Mutations in a minibinder directed at a Reinekea CBS-domain-containing protein

Target, a CBS-domain-containing protein from Reinekea (possibly a single domain of it): MTVSTIMTRKVQTLTPENSFETVREIFRKVSFHHLVVVNDHNELKGILSDRDMMAQIALWLDRNNGESFTDFLPRLTVGDVMTRDVITVDAETPIDTASVLLLENRISSLPVIDVDQKVIGIVTWKDLLKYYVYE

Starting binder: MSFNDFSKEEVLFFILLFLRFEKKGLSTKLAVRRIDTMLEKLDDDFEDAEKIREAYKNDIDKGIEVLEEYLKKILEKYNQ

The predicted pose of the binder on its target:
Amino acid sequence: MTVSTIMTRKVQTLTPENSFETVREIFRKVSFHHLVVVNDHNELKGILSDRDMMAQIALWLDRNNGESFTDFLPRLTVGDVMTRDVITVDAETPIDTASVLLLENRISSLPVIDVDQKVIGIVTWKDLLKYYVYE
Amino acid sequence: MSFNDFSKEEVLFFILLFLRFEKKGLSTKLAVRRIDTMLEKLDDDFEDAEKIREAYKNDIDKGIEVLEEYLKKILEKYNQ
Repeated sequence: MTVSTIMTRKVQTLTPENSFETVREIFRKVSFHHLVVVNDHNELKGILSDRDMMAQIALWLDRNNGESFTDFLPRLTVGDVMTRDVITVDAETPIDTASVLLLENRISSLPVIDVDQKVIGIVTWKDLLKYYVYE
Repeated sequence: MSFNDFSKEEVLFFILLFLRFEKKGLSTKLAVRRIDTMLEKLDDDFEDAEKIREAYKNDIDKGIEVLEEYLKKILEKYNQ
């Protein structure tokens, strides 16, 4: 059994140019804690979590010598905040291999990419849980 | 990102995953280290925490059963 049989195919994505307001609006509407970042060609550029976003905002404020959050918010983009080093799998990755990657790397989701680096899905801990507990 | 950043449900899932791998003989040295940390941090006021810790030591099948039953209920909530 491979990742392609269990992955979520409708992936909510952002671009690096999306604003902080777009990100906040999406996280308010969904229960997901991670969003995949792609360019205009659907090629993977990063991943953004609500917790990573808070940490990177705090770091950004430190570099700006305490500039207020409300003064820099209009300039904050997804590209400013996203994690660029993303652990990924492909559609043919065995499910147990994907599970080991989550456990060993302390992550709860894996973007699924094709040979052209295009995002074709995501494997979350809930997708894996469904696999292990149902059949 | 640290273990403490996971939700309670994510922690329980990782414990279930580890028990299934241990039963299959697929555990790695790194996975064992991660799960020991998660077991130490398992919330003491979670009613079945002692059953899960005991299962890790003595009865893997019971631990898997307890976790699967609980997490199935969580999945049903999220699919609404």

The site was largely helical. Hydrophobic target residues, including L102, L103, W125, L128, L129 and Y132, lay among the charged D96 and E104 and a loop bearing R106, I107 and S108. The starting binder met it mainly through helices 1 and 4. Below, residues numbered above 80 are the target's, and the rest are the binder's unless labelled otherwise.

All structures and binding outcomes were computed, not measured. Each candidate was built on and compared with the baseline, the best design up to that point.

(1) F14K, applied to the starting binder, yielded a predicted tighter binder. Like phenylalanine, the helix 1 lysine lay against target L102 and L103, but it also hydrogen-bonded to the backbone of I107. Its hydrocarbon stem and polar tip probably suited this border between helix and loop. Although T28 and R34 lost their hydrogen bonds to E104, this candidate became the baseline.

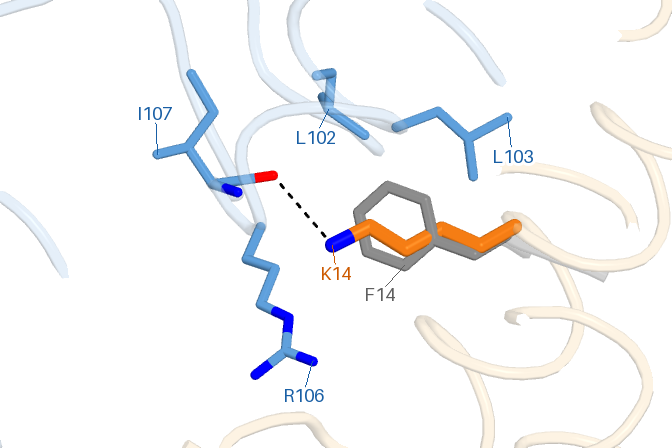
F14K near target L102, L103, R106 and I107, with the old side chain gray, the new one orange and target residues blue. These views use one predicted model apiece and draw its polar contacts as dashes; the text counts only contacts that most of the models share.

(2) For the K72A, L75F, E76K variant of helix 4, predicted binding deteriorated. A72 replaced lysine's packing against target Y134 with a backbone hydrogen bond, and position 76 remained peripheral. F75 kept L129, K130 and Y134 but lost V133. The ring may have fitted less well than leucine, but its effect was not isolated.

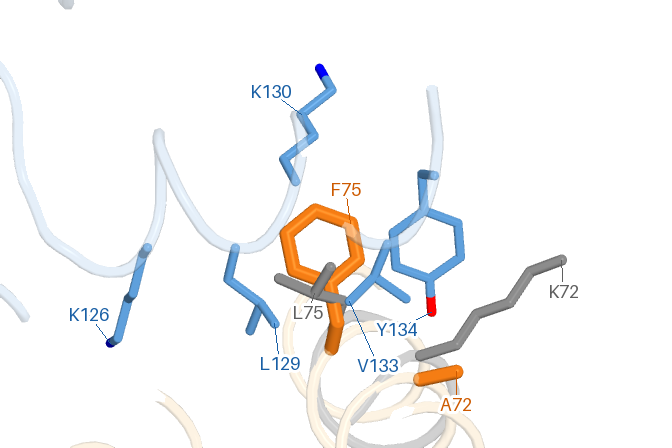
L75F and K72A near target L129, K130, V133 and Y134.

(3) Per the model, N4A, F21L and L71A together boosted affinity. L21 in helix 1 covered target D96, S99 and V100 as phenylalanine had, A71 in helix 4 gave up close contact with L129, and loop position 4 still only grazed target R51. L17 gained L103, L26 reached D96, and T28 regained its hydrogen bond to E104. Smaller side chains may have let the binder settle more closely, and all three entered the baseline.

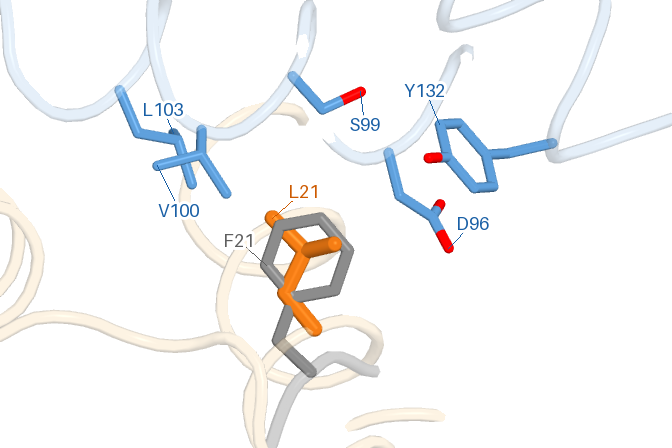
F21L near target D96, S99, V100, L103 and Y132.

(4) In the presence of F3Y and E68R, modelled binding appeared greatly diminished. Loop position 3 lost a marginal contact with target R51, while R68 in helix 4 hydrogen-bonded to the backbone of V133, where glutamate had made no lasting contact. These small changes did not explain so large a decline.

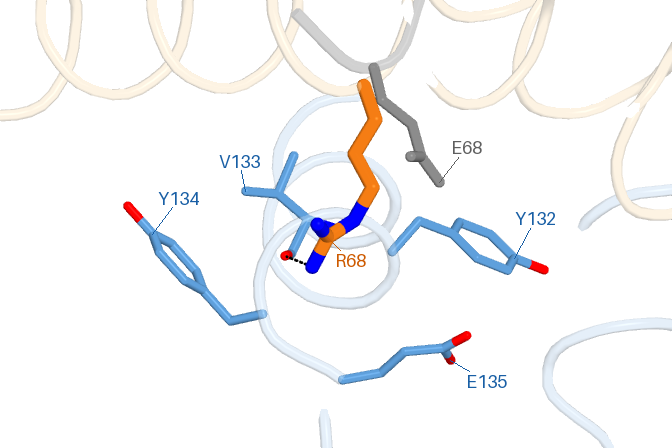
E68R near target Y132, V133, Y134 and E135.

(5) In the K14R, L17P variant, predicted recognition of the target was much poorer. R14 lost target L102 and the hydrogen bond to I107, P17 lost S99 and L103, and both now touched W125. E10 also lost its hydrogen bonds to S108 and W125. Proline lacks the amide hydrogen a helix needs and may have distorted helix 1, although arginine could have contributed.

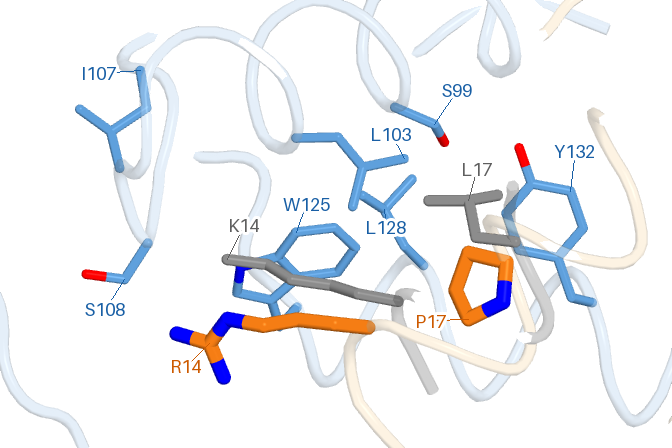
K14R and L17P near target S99, L103, I107, W125 and Y132.

(6) S2L and L16F yielded a predicted tighter binder. Loop position 2 engaged the target neither before nor after. In helix 1, F16 reached target Y132, which leucine had not, while F13 let go of it and K24 added a salt bridge to E135. Aromatic packing was a plausible but unisolated source of the gain. Both mutations joined the baseline.

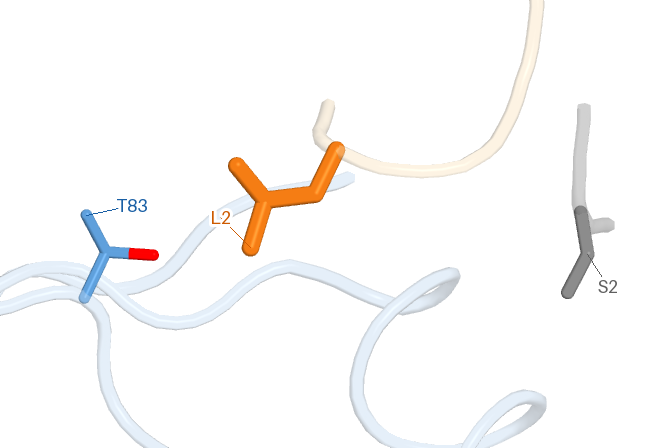
S2L near target T83, with the old binder superimposed on the new pose.

(7) For the N58K, Y78L variant, predicted binding persisted essentially unchanged, and the baseline was retained. Position 58 in helix 3 stayed off the interface. L78 in helix 4 kept tyrosine's contact with target K126 but lost W125, apparently at little cost.

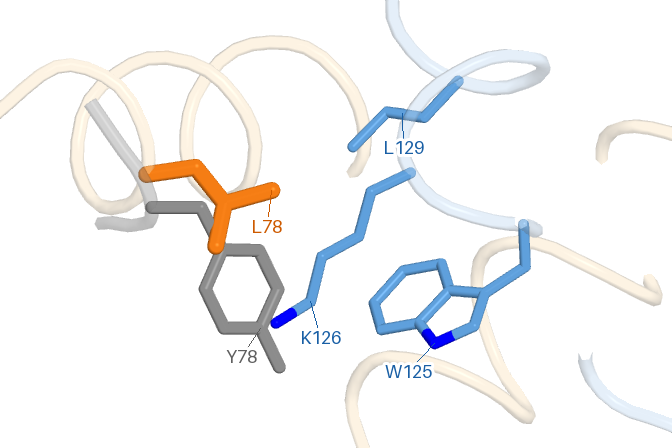
Y78L near target W125, K126 and L129.

(8) Per the model, K24H lowered affinity. The helix 1 lysine had formed salt bridges with target D96 and E135, whereas histidine, shorter and mostly uncharged, held neither. F18 also lost L103, and L30 lost E104. This acidic part of the site seemed to need a long, positive side chain.

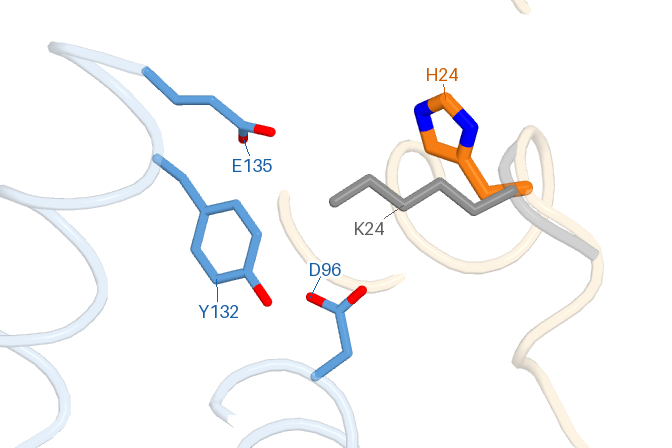
K24H near target D96, Y132 and E135.

(9) In the presence of L26K, modelled binding appeared diminished. The loop lysine kept leucine's contact with target D96 and added a salt bridge, but F6 lost I107, T28 lost its packing against E104, and R34 approached the like-charged R106. An exposed salt bridge may have been worth too little to offset these shifts.

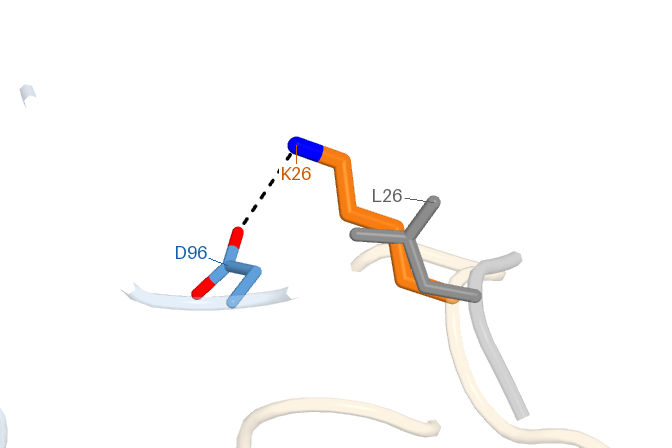
L26K near target D96.

(10) In the F3Y, S27I, E68R variant, predicted recognition was poorer. Y3 lost phenylalanine's contact with target A55, loop residue I27 newly reached L103, and R68 again bonded to the V133 backbone. T28 and L30 both released E104, which may have outweighed the added contacts.

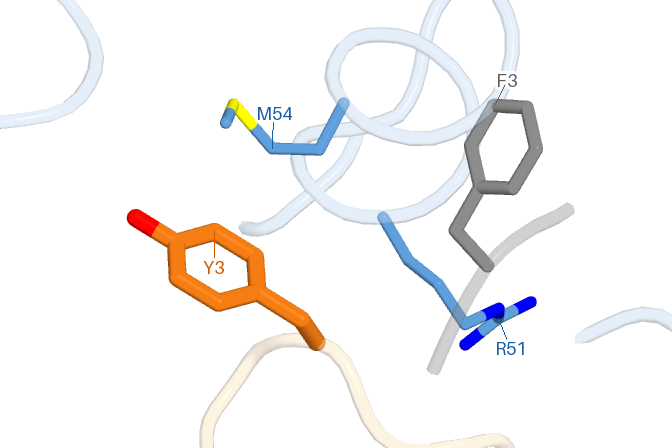
F3Y near target R51 and M54, with the old binder superimposed on the new pose.

(11) L26K, I74V and Y78L yielded a predicted looser binder. K26 again paired with target D96. In helix 4, the smaller V74 and L78 kept L129 and K126, respectively, but both lost W125. Since L26K was unfavorable alone, the cost of uncovering the tryptophan remained uncertain.

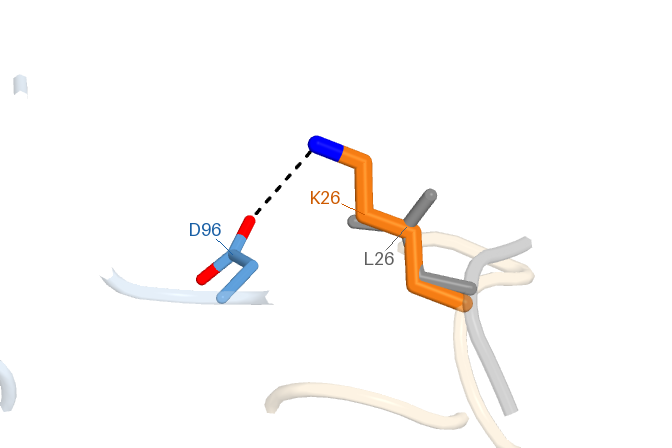
L26K beside target D96.

(12) For the Y78L variant, predicted binding remained about the same, and the baseline stood. Leucine again kept target K126 and lost W125, and F16 lost Y132. Neither aromatic contact therefore seemed essential, which also qualified the explanation offered for candidate 6.

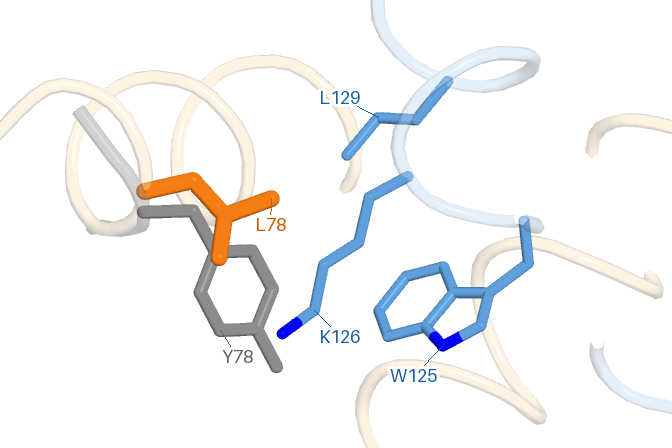
Y78L beside target W125, K126 and L129.

(13) Per the model, L26K, N58K and E68R sharply lowered affinity. K26 lost target D96 altogether, K58 stayed off the interface, and R68 lay against V133 and hydrogen-bonded to the backbones of Y132 and V133. Every candidate carrying R68 had fared worse despite such bonds, though it was never tested alone.

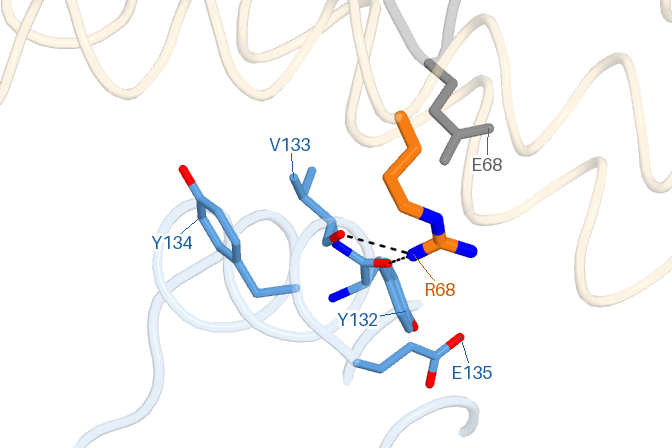
E68R beside target Y132, V133, Y134 and E135.

(14) In the presence of A4T, D5E and R20Q, modelled binding appeared diminished. Loop positions 4 and 5 withdrew from target R51, and F6 from R106 and I107. In helix 1, Q20 touched Y132 but lacked arginine's hydrogen bond to its backbone and the salt bridge to E135; K24 lost E135 too. Removing positive charge beside this glutamate probably contributed.

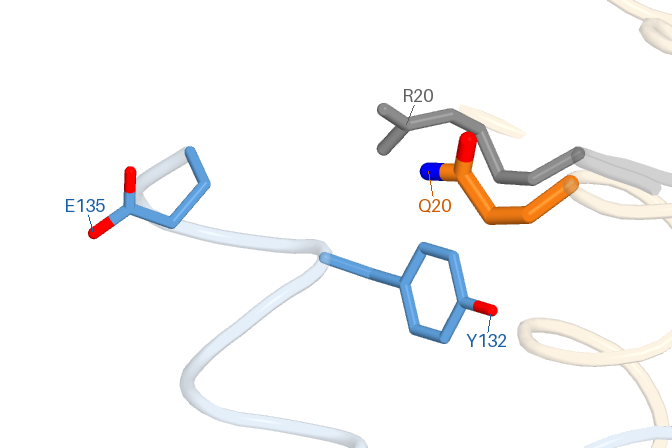
R20Q near target Y132 and E135.

(15) In the F18Y, K77E variant, predicted recognition was poorer. Y18 in helix 1 met target L103 as phenylalanine had, and position 77 in helix 4 remained off the interface. F6 lost I107, while F16 and A31 gained contacts. The contacts offered no clear explanation.

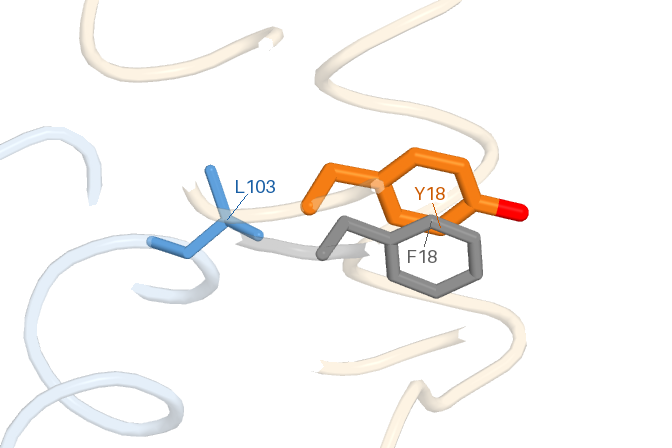
F18Y near target L103.

(16) F13R yielded a far looser binder in the prediction, and the complex could no longer be placed reliably. In helix 1, phenylalanine had nestled against target W125, L128 and L129. Burying a charge in this hydrophobic patch was probably too costly.

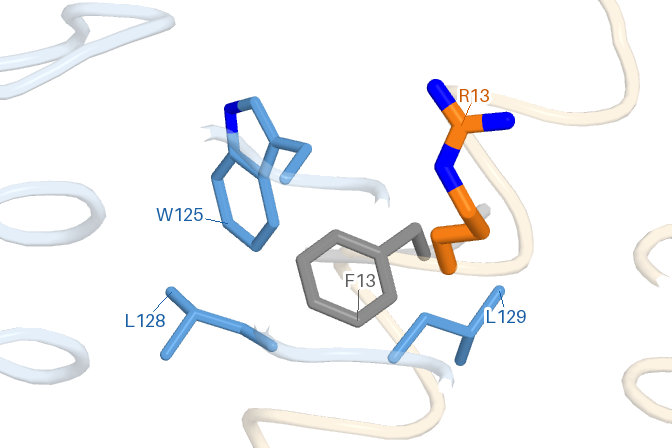
F13R near target W125, L128 and L129.

(17) For the F18L, I35L, I74Q variant, predicted binding deteriorated severely. L18 retained target L103, position 35 in helix 2 lost its faint contact with that residue, and Q74 lost both W125 and L129. F13 and L17 also lost part of their packing. A polar amide at the hydrophobic position 74 was a plausible cause, though not an isolated one.

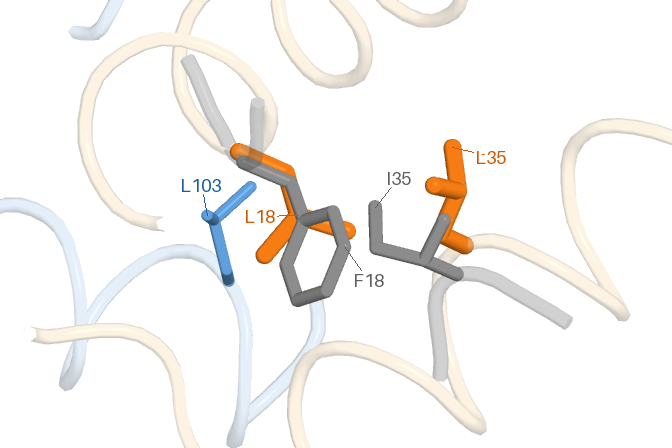
F18L and I35L near target L103.

(18) Per the model, E10D and R20W, both in helix 1, greatly lowered affinity. The shorter D10 reached neither target S108 nor W125. W20 lay against Y132 but lost arginine's backbone hydrogen bond and its salt bridge to E135. The binder shifted on the target, and F6 left R106 and I107, suggesting that one or both polar anchors had helped to hold it in place.

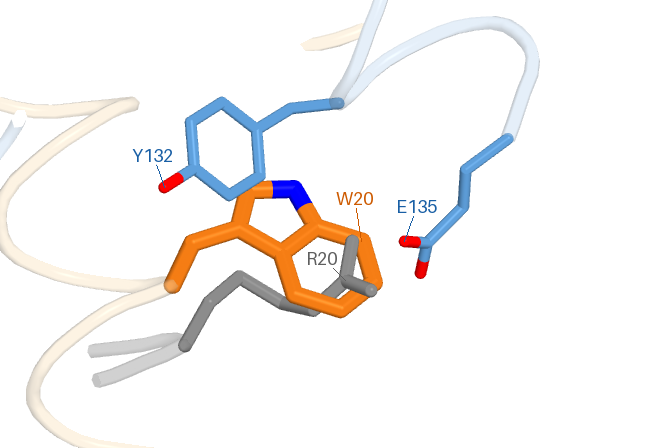
R20W near target Y132 and E135.

The best design was candidate 6, which carried S2L, N4A, F14K, L16F, F21L and L71A. It was predicted to bind far better than the starting binder, with a confidently modelled interface.

Final binder: MLFADFSKEEVLFKIFLFLRLEKKGLSTKLAVRRIDTMLEKLDDDFEDAEKIREAYKNDIDKGIEVLEEYAKKILEKYNQ

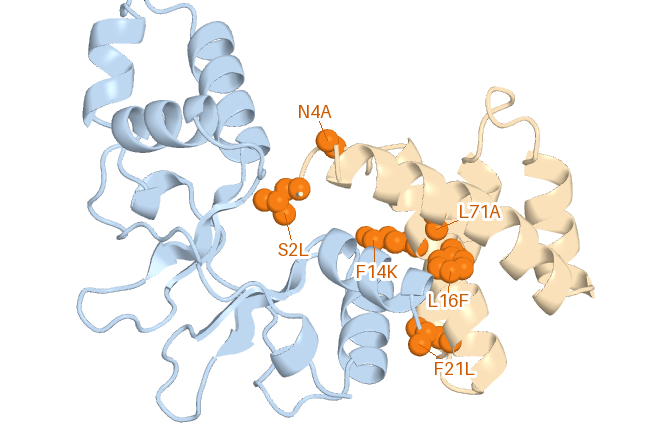
The final complex, with the target pale blue, the binder pale orange and side chains differing from the start shown as orange spheres.

The predictions favored a hydrophobic center carried by helices 1 and 4. F13 against target W125, L128 and L129 was the clearest requirement. Around it, the best design placed aliphatic side chains at 17 and 21 along target S99, and at 74 and 75 against L129, although these were changed only in combination. Position 78 accepted tyrosine or leucine.

At the rim, the predictions favored long polar side chains: lysine at 14 for the I107 backbone, lysine at 24 for D96 and E135 and, on evidence from combined mutations, glutamate at 10 for S108 and arginine at 20 for Y132 and E135. They disfavored arginine at 13, histidine at 24 and lysine in place of L26, along with combinations containing proline at 17, glutamine at 74, or arginine at 68 with or without tyrosine at 3. An added salt bridge or hydrogen bond did not by itself ensure better predicted binding.